Designing a minibinder against osmotically inducible protein C

The target is osmotically inducible protein C from Actinomycetes. The site is mostly helical, with exposed leucines and a phenylalanine bordered by positively charged side chains. All structures and binding effects here are computed, and none has been measured.

Target sequence: MTTAAAPLEYKVTARAVHGDVAEVTAAQAVVPIDAGWATPSTGAPGPADLLGSAFAACMLKNLARSGALLGFEYDDAHLEVVLHRQDAPPKFTHIEYALRISTDEPERRVELVHTNLRKFGTVYNTLAAVCEVHGTVTAVRRTQKKT

Starting binder, 84 residues: DEEIERRIEQLGERYQEIYAKHKAGDPEALREIRELVRRVERYRRELRASGEASPELMQALEQLLDFVDDLLDQIRDDLAAAAQ

This is the structural model for those sequences.
Amino acid sequence: MTTAAAPLEYKVTARAVHGDVAEVTAAQAVVPIDAGWATPSTGAPGPADLLGSAFAACMLKNLARSGALLGFEYDDAHLEVVLHRQDAPPKFTHIEYALRISTDEPERRVELVHTNLRKFGTVYNTLAAVCEVHGTVTAVRRTQKKT
Amino acid sequence: DEEIERRIEQLGERYQEIYAKHKAGDPEALREIRELVRRVERYRRELRASGEASPELMQALEQLLDFVDDLLDQIRDDLAAAAQ
């Protein structure tokens, strides 16, 4: 499988019809978004949810590179991301994450992966420049397969 | 860009091979990882001088070097412990 070099530019478009659910088009996906004012939540993700999603995607994508390039073997990964905001001025103050990797890889290699996730994450580094970012990466022993 | 990606993948495969040898107790792992460190470092210098690699490919190569360096350190530590 051939992989192309990552682009240096990304284009996202968004549209809204007044009184209706807004949407964002990113790559080939259309995502409904909560962009209303003073209205009940629609259940669609709002701006904070999308920011946390970008952070999570960054980490999972870089984890996948460790597998593909370096043979870091894992079955799956579960990631929780919590963004903390303040009202005045309105901003995020810190981001917490907990990445649990189903793997039998030794702790030394898991720690090396965590170091690399911080070192090479574009979204990670961008957000870390403007708020505190901290979290954990832990190995969870693989679930036994049924026979 | 495809050529550069392929060479990085080949170096990664070599790393994985040496890692497996060390886990199996093969004494050649130390010599082989030392050689791989030099190859990866030389390739990094070449790509930086030419400017041909995308930033993402350079990041992949930097990540590979981190793993290769760590394996060298691990093997040296394991050998030192065994000598005591």

The binder docks through helices 1 and 3. Its Ile8, Tyr15, Gln16, Leu64 and Phe67 gather around target Leu69 and Leu70, with Phe67 also reaching Leu112. Binder Asp66 and Asp70 pair with target Lys119 and Arg108, respectively. Each trial applies its swaps to the template, meaning the best design so far.

Trial 1, Gln63Phe + Asp77Glu, gives weaker computed binding. Binder Glu77 gains a salt bridge to target Arg108, but Phe63 gives up the glutamine's hydrogen bonds to target Arg65 and Ser66 and its packing on Leu70. Binder Asp66 also loses its hydrogen bond to target Asn116. These losses may outweigh the new charge pair.

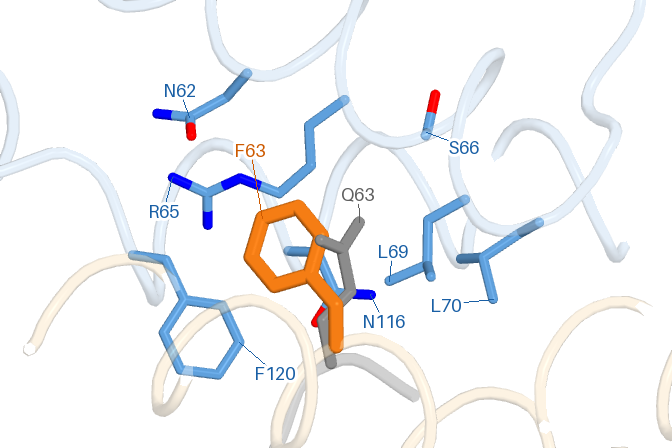
Gln63Phe near target Arg65, Asn116 and Phe120, with the old side chain gray, the new one orange and target residues blue. The close-ups each come from a single predicted structure, whose polar contacts are dashed; the text goes by what most predictions agree on, which may be fewer bonds.

In trial 2, following Glu5Ala + Phe67Leu, the binder is predicted to bind far less tightly, and no reliable pose emerges. Binder Glu5 rested on target Thr3, and Phe67 on target Leu70 and Leu112. Shrinking the ring over that hydrophobic patch is the likelier cause, though the swaps aren't separated.

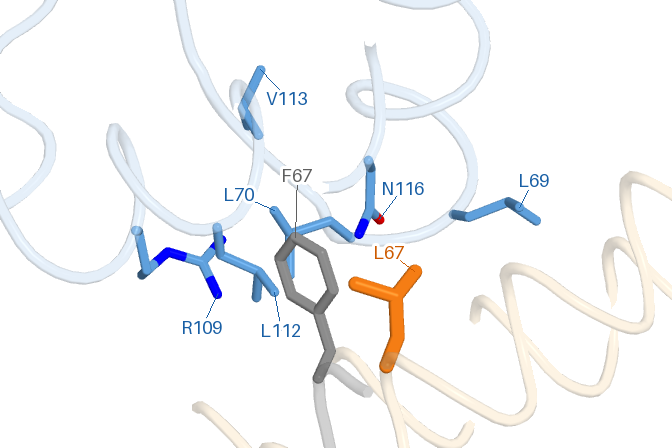
Phe67Leu beside target Leu70 and Leu112.

With Ala60Ser + Glu62Asn + Val68Ala + Asp77Glu in trial 3, predicted binding improves. Binder residue 60 still grazes target Arg65 and Leu69, 62 still lies on target Phe120, and 68 has no stable contact. The clear change is at 77, where glutamate's extra carbon turns a glancing contact with target Arg108 into a salt bridge. That may explain the gain, and all four swaps enter the template.

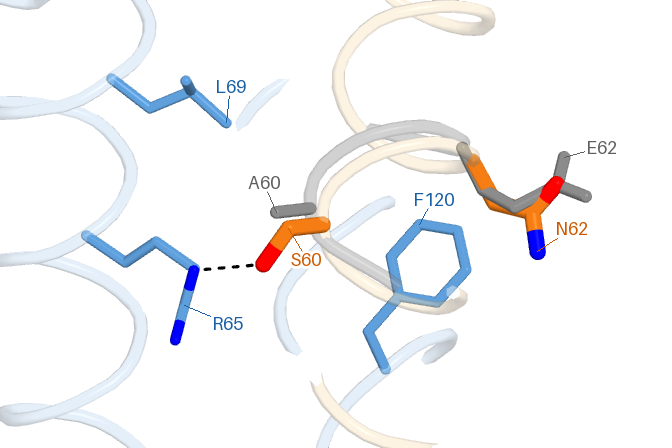
Ala60Ser and Glu62Asn with target Arg65, Leu69 and Phe120.

Trial 4 is Gln16Leu + Ser60Thr + Asp70Asn + Asp73Arg, and predicted affinity drops sharply, with no trustworthy pose. Leucine cannot make binder Gln16's hydrogen bond to the backbone of target Leu69. Asn70 removes a charge that paired with target Arg108, and Arg73 adds a positive one nearby. Any of these could hurt.

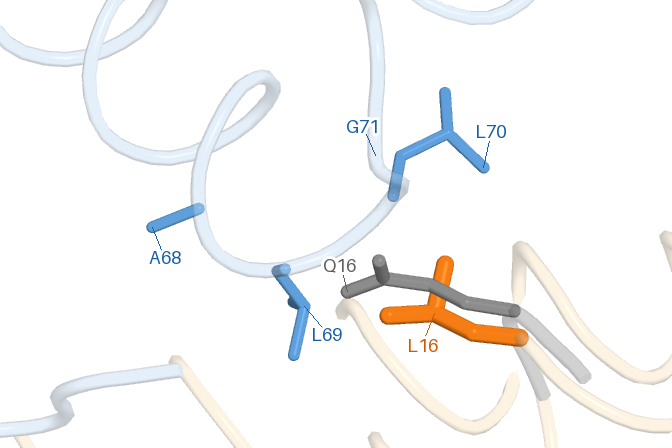
Gln16Leu beside target Leu69, Leu70 and Gly71.

Trial 5's Tyr19Phe + Leu64Ile + Phe67Leu + Asp70His variant is expected to bind much less tightly than the template. It also lacks a convincing pose. The swaps disturb the binder's packing on target Arg109, Leu70 and Leu112 and remove the acid at 70, so the blame can't be assigned.

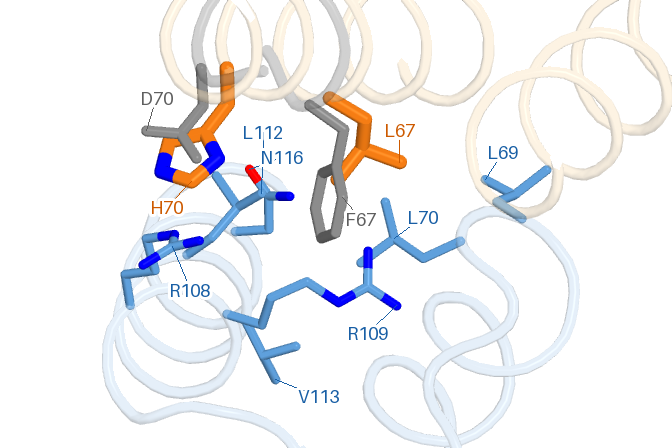
Phe67Leu and Asp70His with target Leu70, Arg108 and Leu112.

For trial 6, Glu56Asp + Ser60Pro, the prediction is a neutral change. Binder Pro60 settles against target Arg65, while the shorter Asp56 only brushes target Ala6 and binder Pro55 comes off target Leu8. These small changes may cancel, and the template stays.

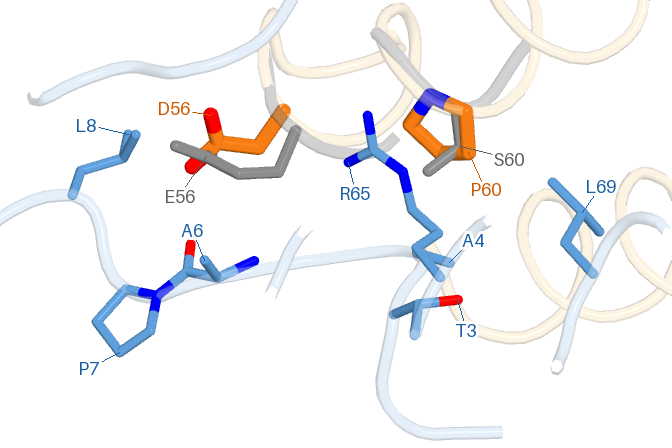
Glu56Asp and Ser60Pro near target Ala6, Leu8 and Arg65.

Trial 7, Glu9Ala + Glu56Tyr, leaves computed binding about the same. Binder residue 9 skims target Leu69 either way. Tyr56 leaves target Ala6 and just reaches Arg65, which gains a hydrogen bond from binder Gln59. Neither replaced glutamate seems essential in this template, which is kept.

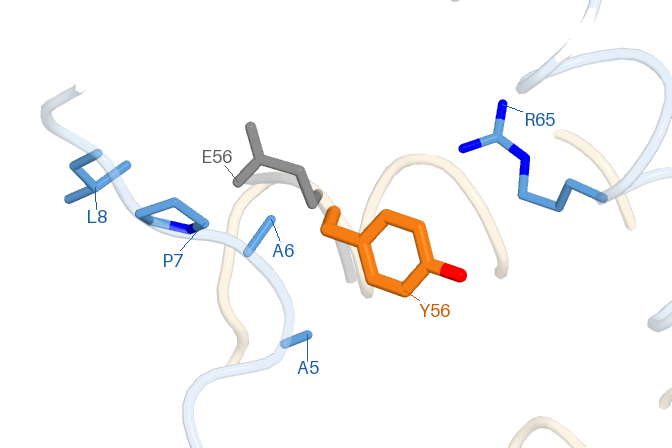
Glu56Tyr near target Ala6 and Arg65.

In trial 8, following Phe67Tyr + Glu77Arg, the modelled binder holds the target far less tightly. Binder Tyr67 keeps both leucine contacts and adds a hydrogen bond to target Ser66, but Arg77 replaces the salt bridge to target Arg108 with a like charge. Repulsion and the cost of burying a hydroxyl are both plausible. New polar links from binder Glu56 and Gln74 don't compensate.

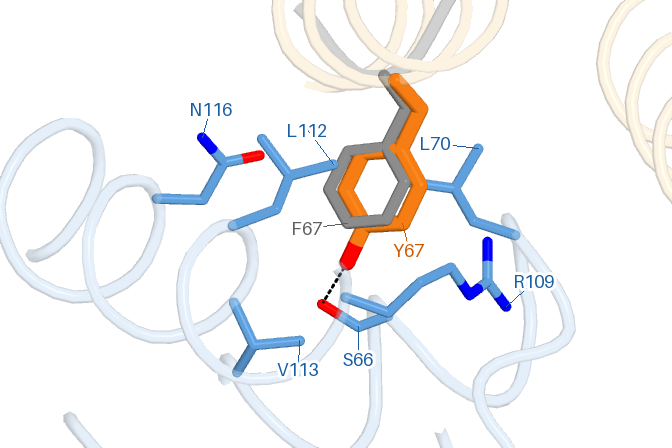
Phe67Tyr with target Ser66, Leu70 and Leu112.

With Ile8Leu + Gln16Gly + Asp73Glu + Gln74Glu in trial 9, predicted binding weakens. Binder Leu8 packs against target Leu69, and both new glutamates form salt bridges to target Arg108. However, Gly16 loses Gln16's hydrogen bond and packing along target Leu69 to Gly71, and glycine tends to destabilize helices. Extra charge pairs apparently can't cover that loss.

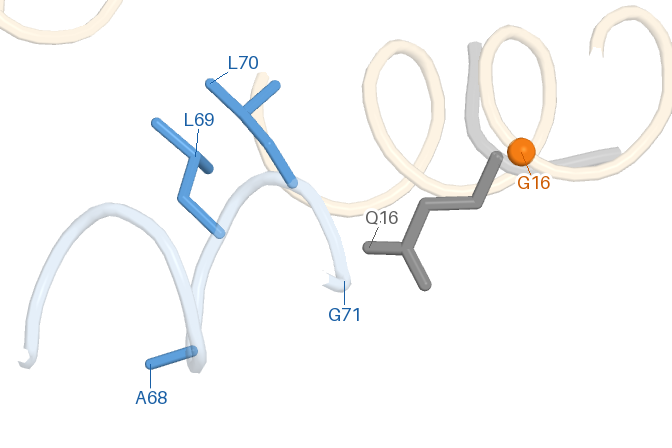
Gln16Gly beside target Leu69, Leu70 and Gly71.

Trial 10 is Gln59Ile + Gln63Phe, and predicted affinity rises. Binder residue 59 moves from target Phe120 to Arg65. Phe63 gives up a hydrogen bond to target Ser66 but spreads across target Asn62, Arg65, Leu70, Asn116 and Phe120. Binder Glu56 also gains a salt bridge to target Arg65. Unlike in trial 1, the ring reaches the target's Leu70, so its value probably depends on its neighbors. Both swaps join the template.

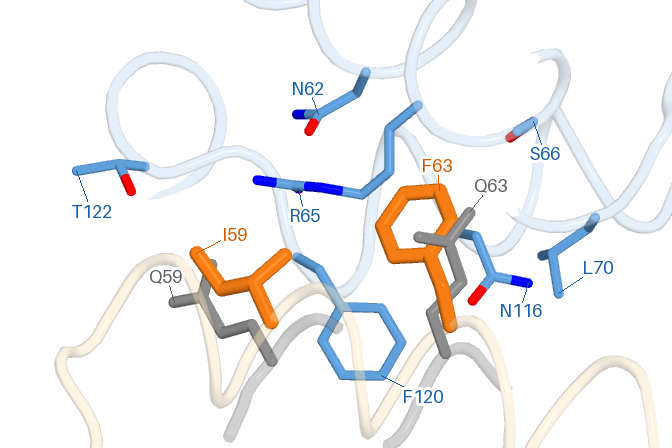
Gln63Phe and Gln59Ile among target Asn62, Arg65, Leu70 and Phe120.

Trial 11's Ser54Thr + Glu56Ala + Ser60Phe + Phe67Tyr variant is expected to bind much less tightly than the template. Binder Glu56 and Ser60, which by now both make polar links to target Arg65, give way to side chains that cannot. Tyr67 again hydrogen-bonds to target Ser66, but the pose shifts and binder Ile8, Pro55 and Ile59 lose their packing. The damage may be spread over several swaps.

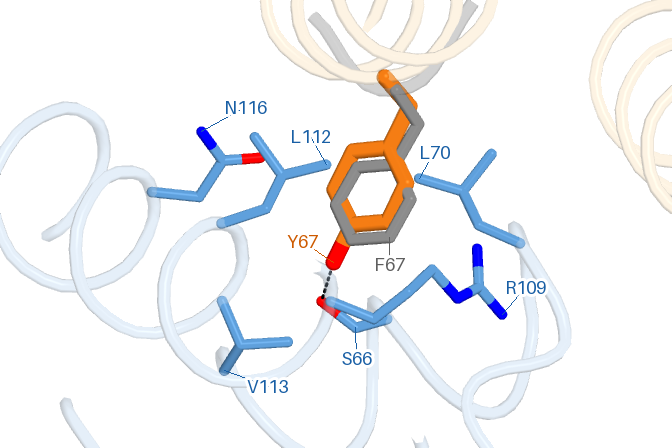
Phe67Tyr with target Ser66, Leu70, Leu112 and Asn116.

For trial 12, Ile59Gln + Gln74Thr, the prediction is a setback. Binder residue 59 returns from target Arg65 to Phe120, and Thr74 trades packing on target Arg108 for a hydrogen bond. This fits the idea that Ile59 complements Phe63, although Thr74 could be responsible too.

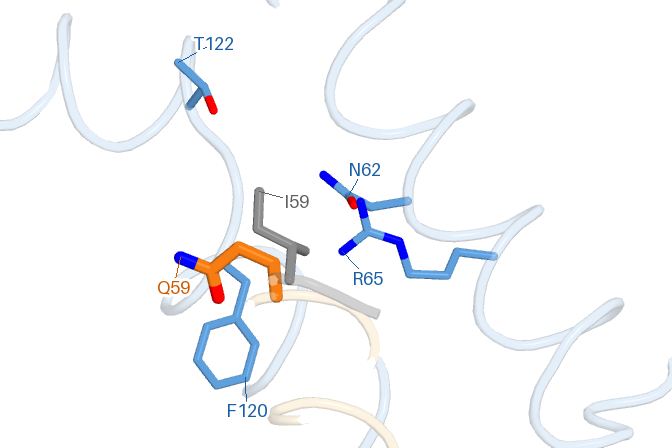
Ile59Gln near target Arg65 and Phe120.

Trial 13, Gly12Thr + Tyr19Trp + Glu56Trp + Ile59Val, gives far weaker computed binding. Binder Trp19 still lies on target Arg109 but lacks the tyrosine's hydrogen bond, and Trp56 and Val59 both abandon target Arg65. Thr12 now presses on target Leu69, while binder Ile8 and Gln16 lose their packing nearby, which suggests crowding.

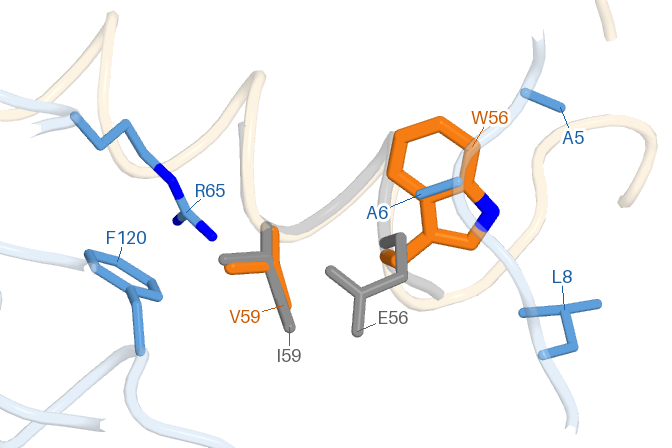
Glu56Trp and Ile59Val near target Ala6, Arg65 and Phe120, with the old binder laid onto the new pose.

In trial 14, following Glu56Trp + Asp66Gln, the binder is predicted to bind less tightly. Its salt bridges to target Arg65 and Lys119 both disappear, and binder Phe63 slips off target Leu70. Trp56's packing on target Ala6, Lys61 and Arg65 seems a poor substitute, even with a new hydrogen bond from Phe63's backbone to target Asn116.

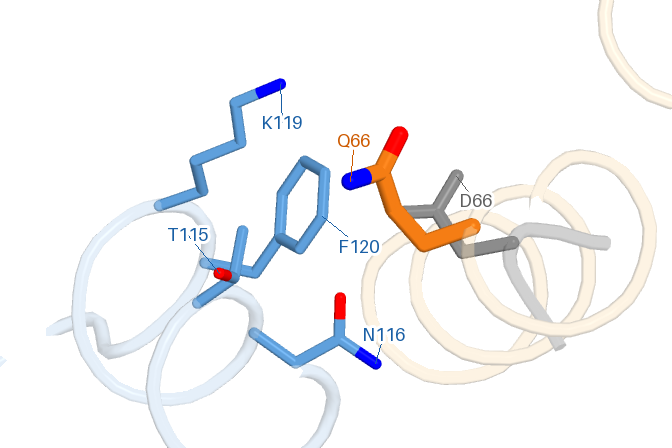
Asp66Gln with target Asn116, Lys119 and Phe120.

With Ile8Met + Ile59Ser + Phe63Leu + Phe67Met in trial 15, predicted binding weakens greatly. Binder Leu63 and Met67 keep most of the rings' partners, and Ser59 hydrogen-bonds to target Arg65. But Met8 only grazes target Leu69, binder Leu64 leaves target Leu70, and Glu56 loses its salt bridge. Flexible aliphatic side chains may fill this surface less well than flat rings.

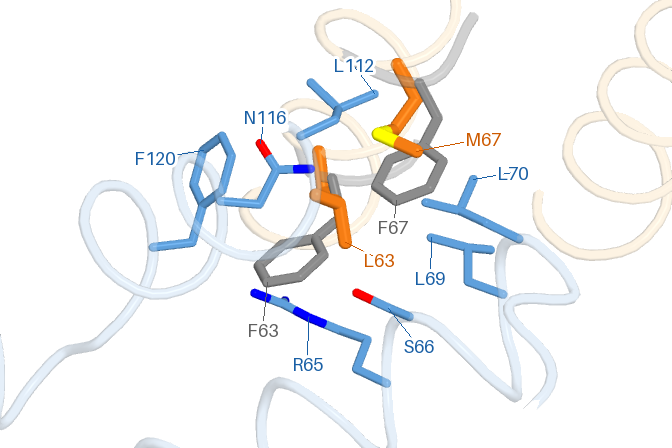
Phe63Leu and Phe67Met with target Leu70, Leu112 and Phe120.

Trial 16 is Glu13Tyr + Glu56Ile + Ser60Asp + Asn62Gln, and predicted affinity falls steeply. The salt bridge to target Arg65 passes from binder position 56 to 60, Gln62 stays on target Phe120, and Tyr13 finds no lasting contact. Binder Ile8 and Phe63 lose target Leu69 and Leu70, respectively, perhaps because Asp60 now sits against Leu69. The contacts don't fully explain the size of the drop.

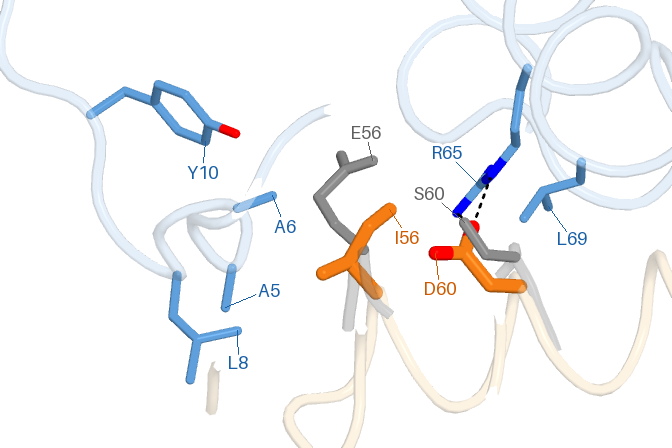
Glu56Ile and Ser60Asp near target Ala6, Arg65 and Leu69.

Trial 17's Gly12Trp + Tyr19Glu + Gly51Met + Asp66Tyr variant is expected to bind far less tightly than the template, and it has no dependable pose. Two binder glycines close to the target become bulky, Tyr19's ring leaves target Arg109, and the acid facing target Lys119 is gone. Clashes and lost contacts could both contribute.

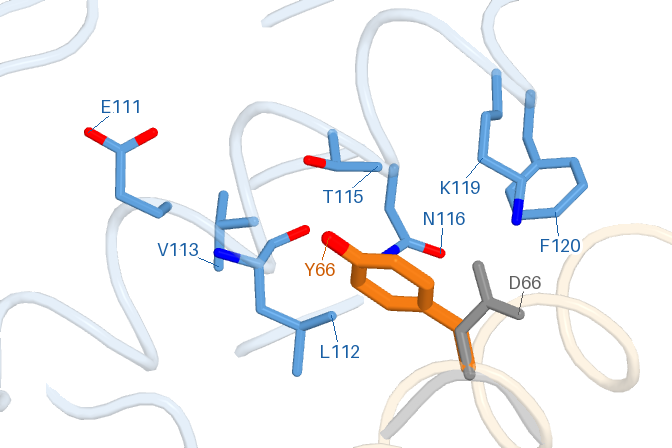
Asp66Tyr near target Asn116, Lys119 and Phe120, with the variant laid onto the earlier design's pose.

For trial 18, Glu56Asp + Asp66Ser, the prediction is essentially no change, so the template stays. Binder Asp56 forms salt bridges to both target Lys61 and Arg65. Binder Ser66 gives up target Lys119 but hydrogen-bonds to Asn116, and Phe63 comes off target Leu70. Either those lost contacts are dispensable or the new ones offset them.

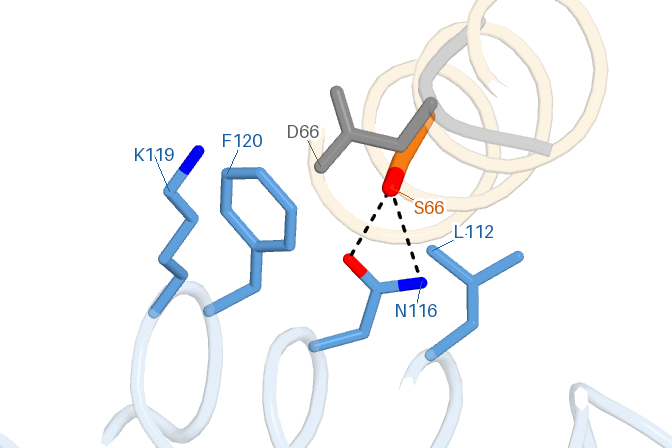
Asp66Ser with target Asn116, Lys119 and Phe120.

The best design is the one from trial 10, carrying Gln59Ile + Ala60Ser + Glu62Asn + Gln63Phe + Val68Ala + Asp77Glu. It has a confidently modelled interface and is predicted to bind far better than the start.

Final sequence: DEEIERRIEQLGERYQEIYAKHKAGDPEALREIRELVRRVERYRRELRASGEASPELMISLNFLLDFADDLLDQIREDLAAAAQ

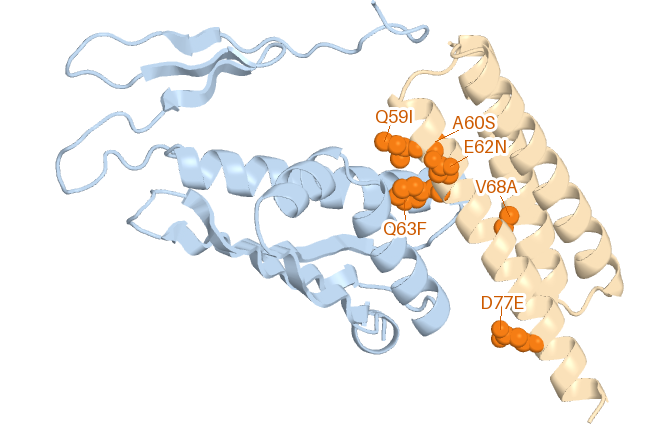
The final complex, with the target pale blue, the binder pale orange and the side chains that differ from the start as orange spheres.

The predictions favor a hydrophobic center, though no swap was tried alone. Keep binder Phe67 over target Leu70 and Leu112, since every variant replacing it fares far worse. Next to it, they favor Phe63 together with Ile59, covering the surface from target Arg65 to Phe120. On helix 1, they favor Gln16 for its hydrogen bond to the backbone of target Leu69, Tyr19 against target Arg109, and little bulk at 12.

Around that center, the predictions favor acids facing the target's positive charges: binder Asp70 and Glu77 at Arg108 and, once Ile59 and Phe63 are present, Glu or Asp at 56 for Arg65. Binder position 66 accepts Asp or, alongside Asp56, Ser. Avoid positive side chains near target Arg108, and avoid trading the central rings or Gln16 for extra polar contacts.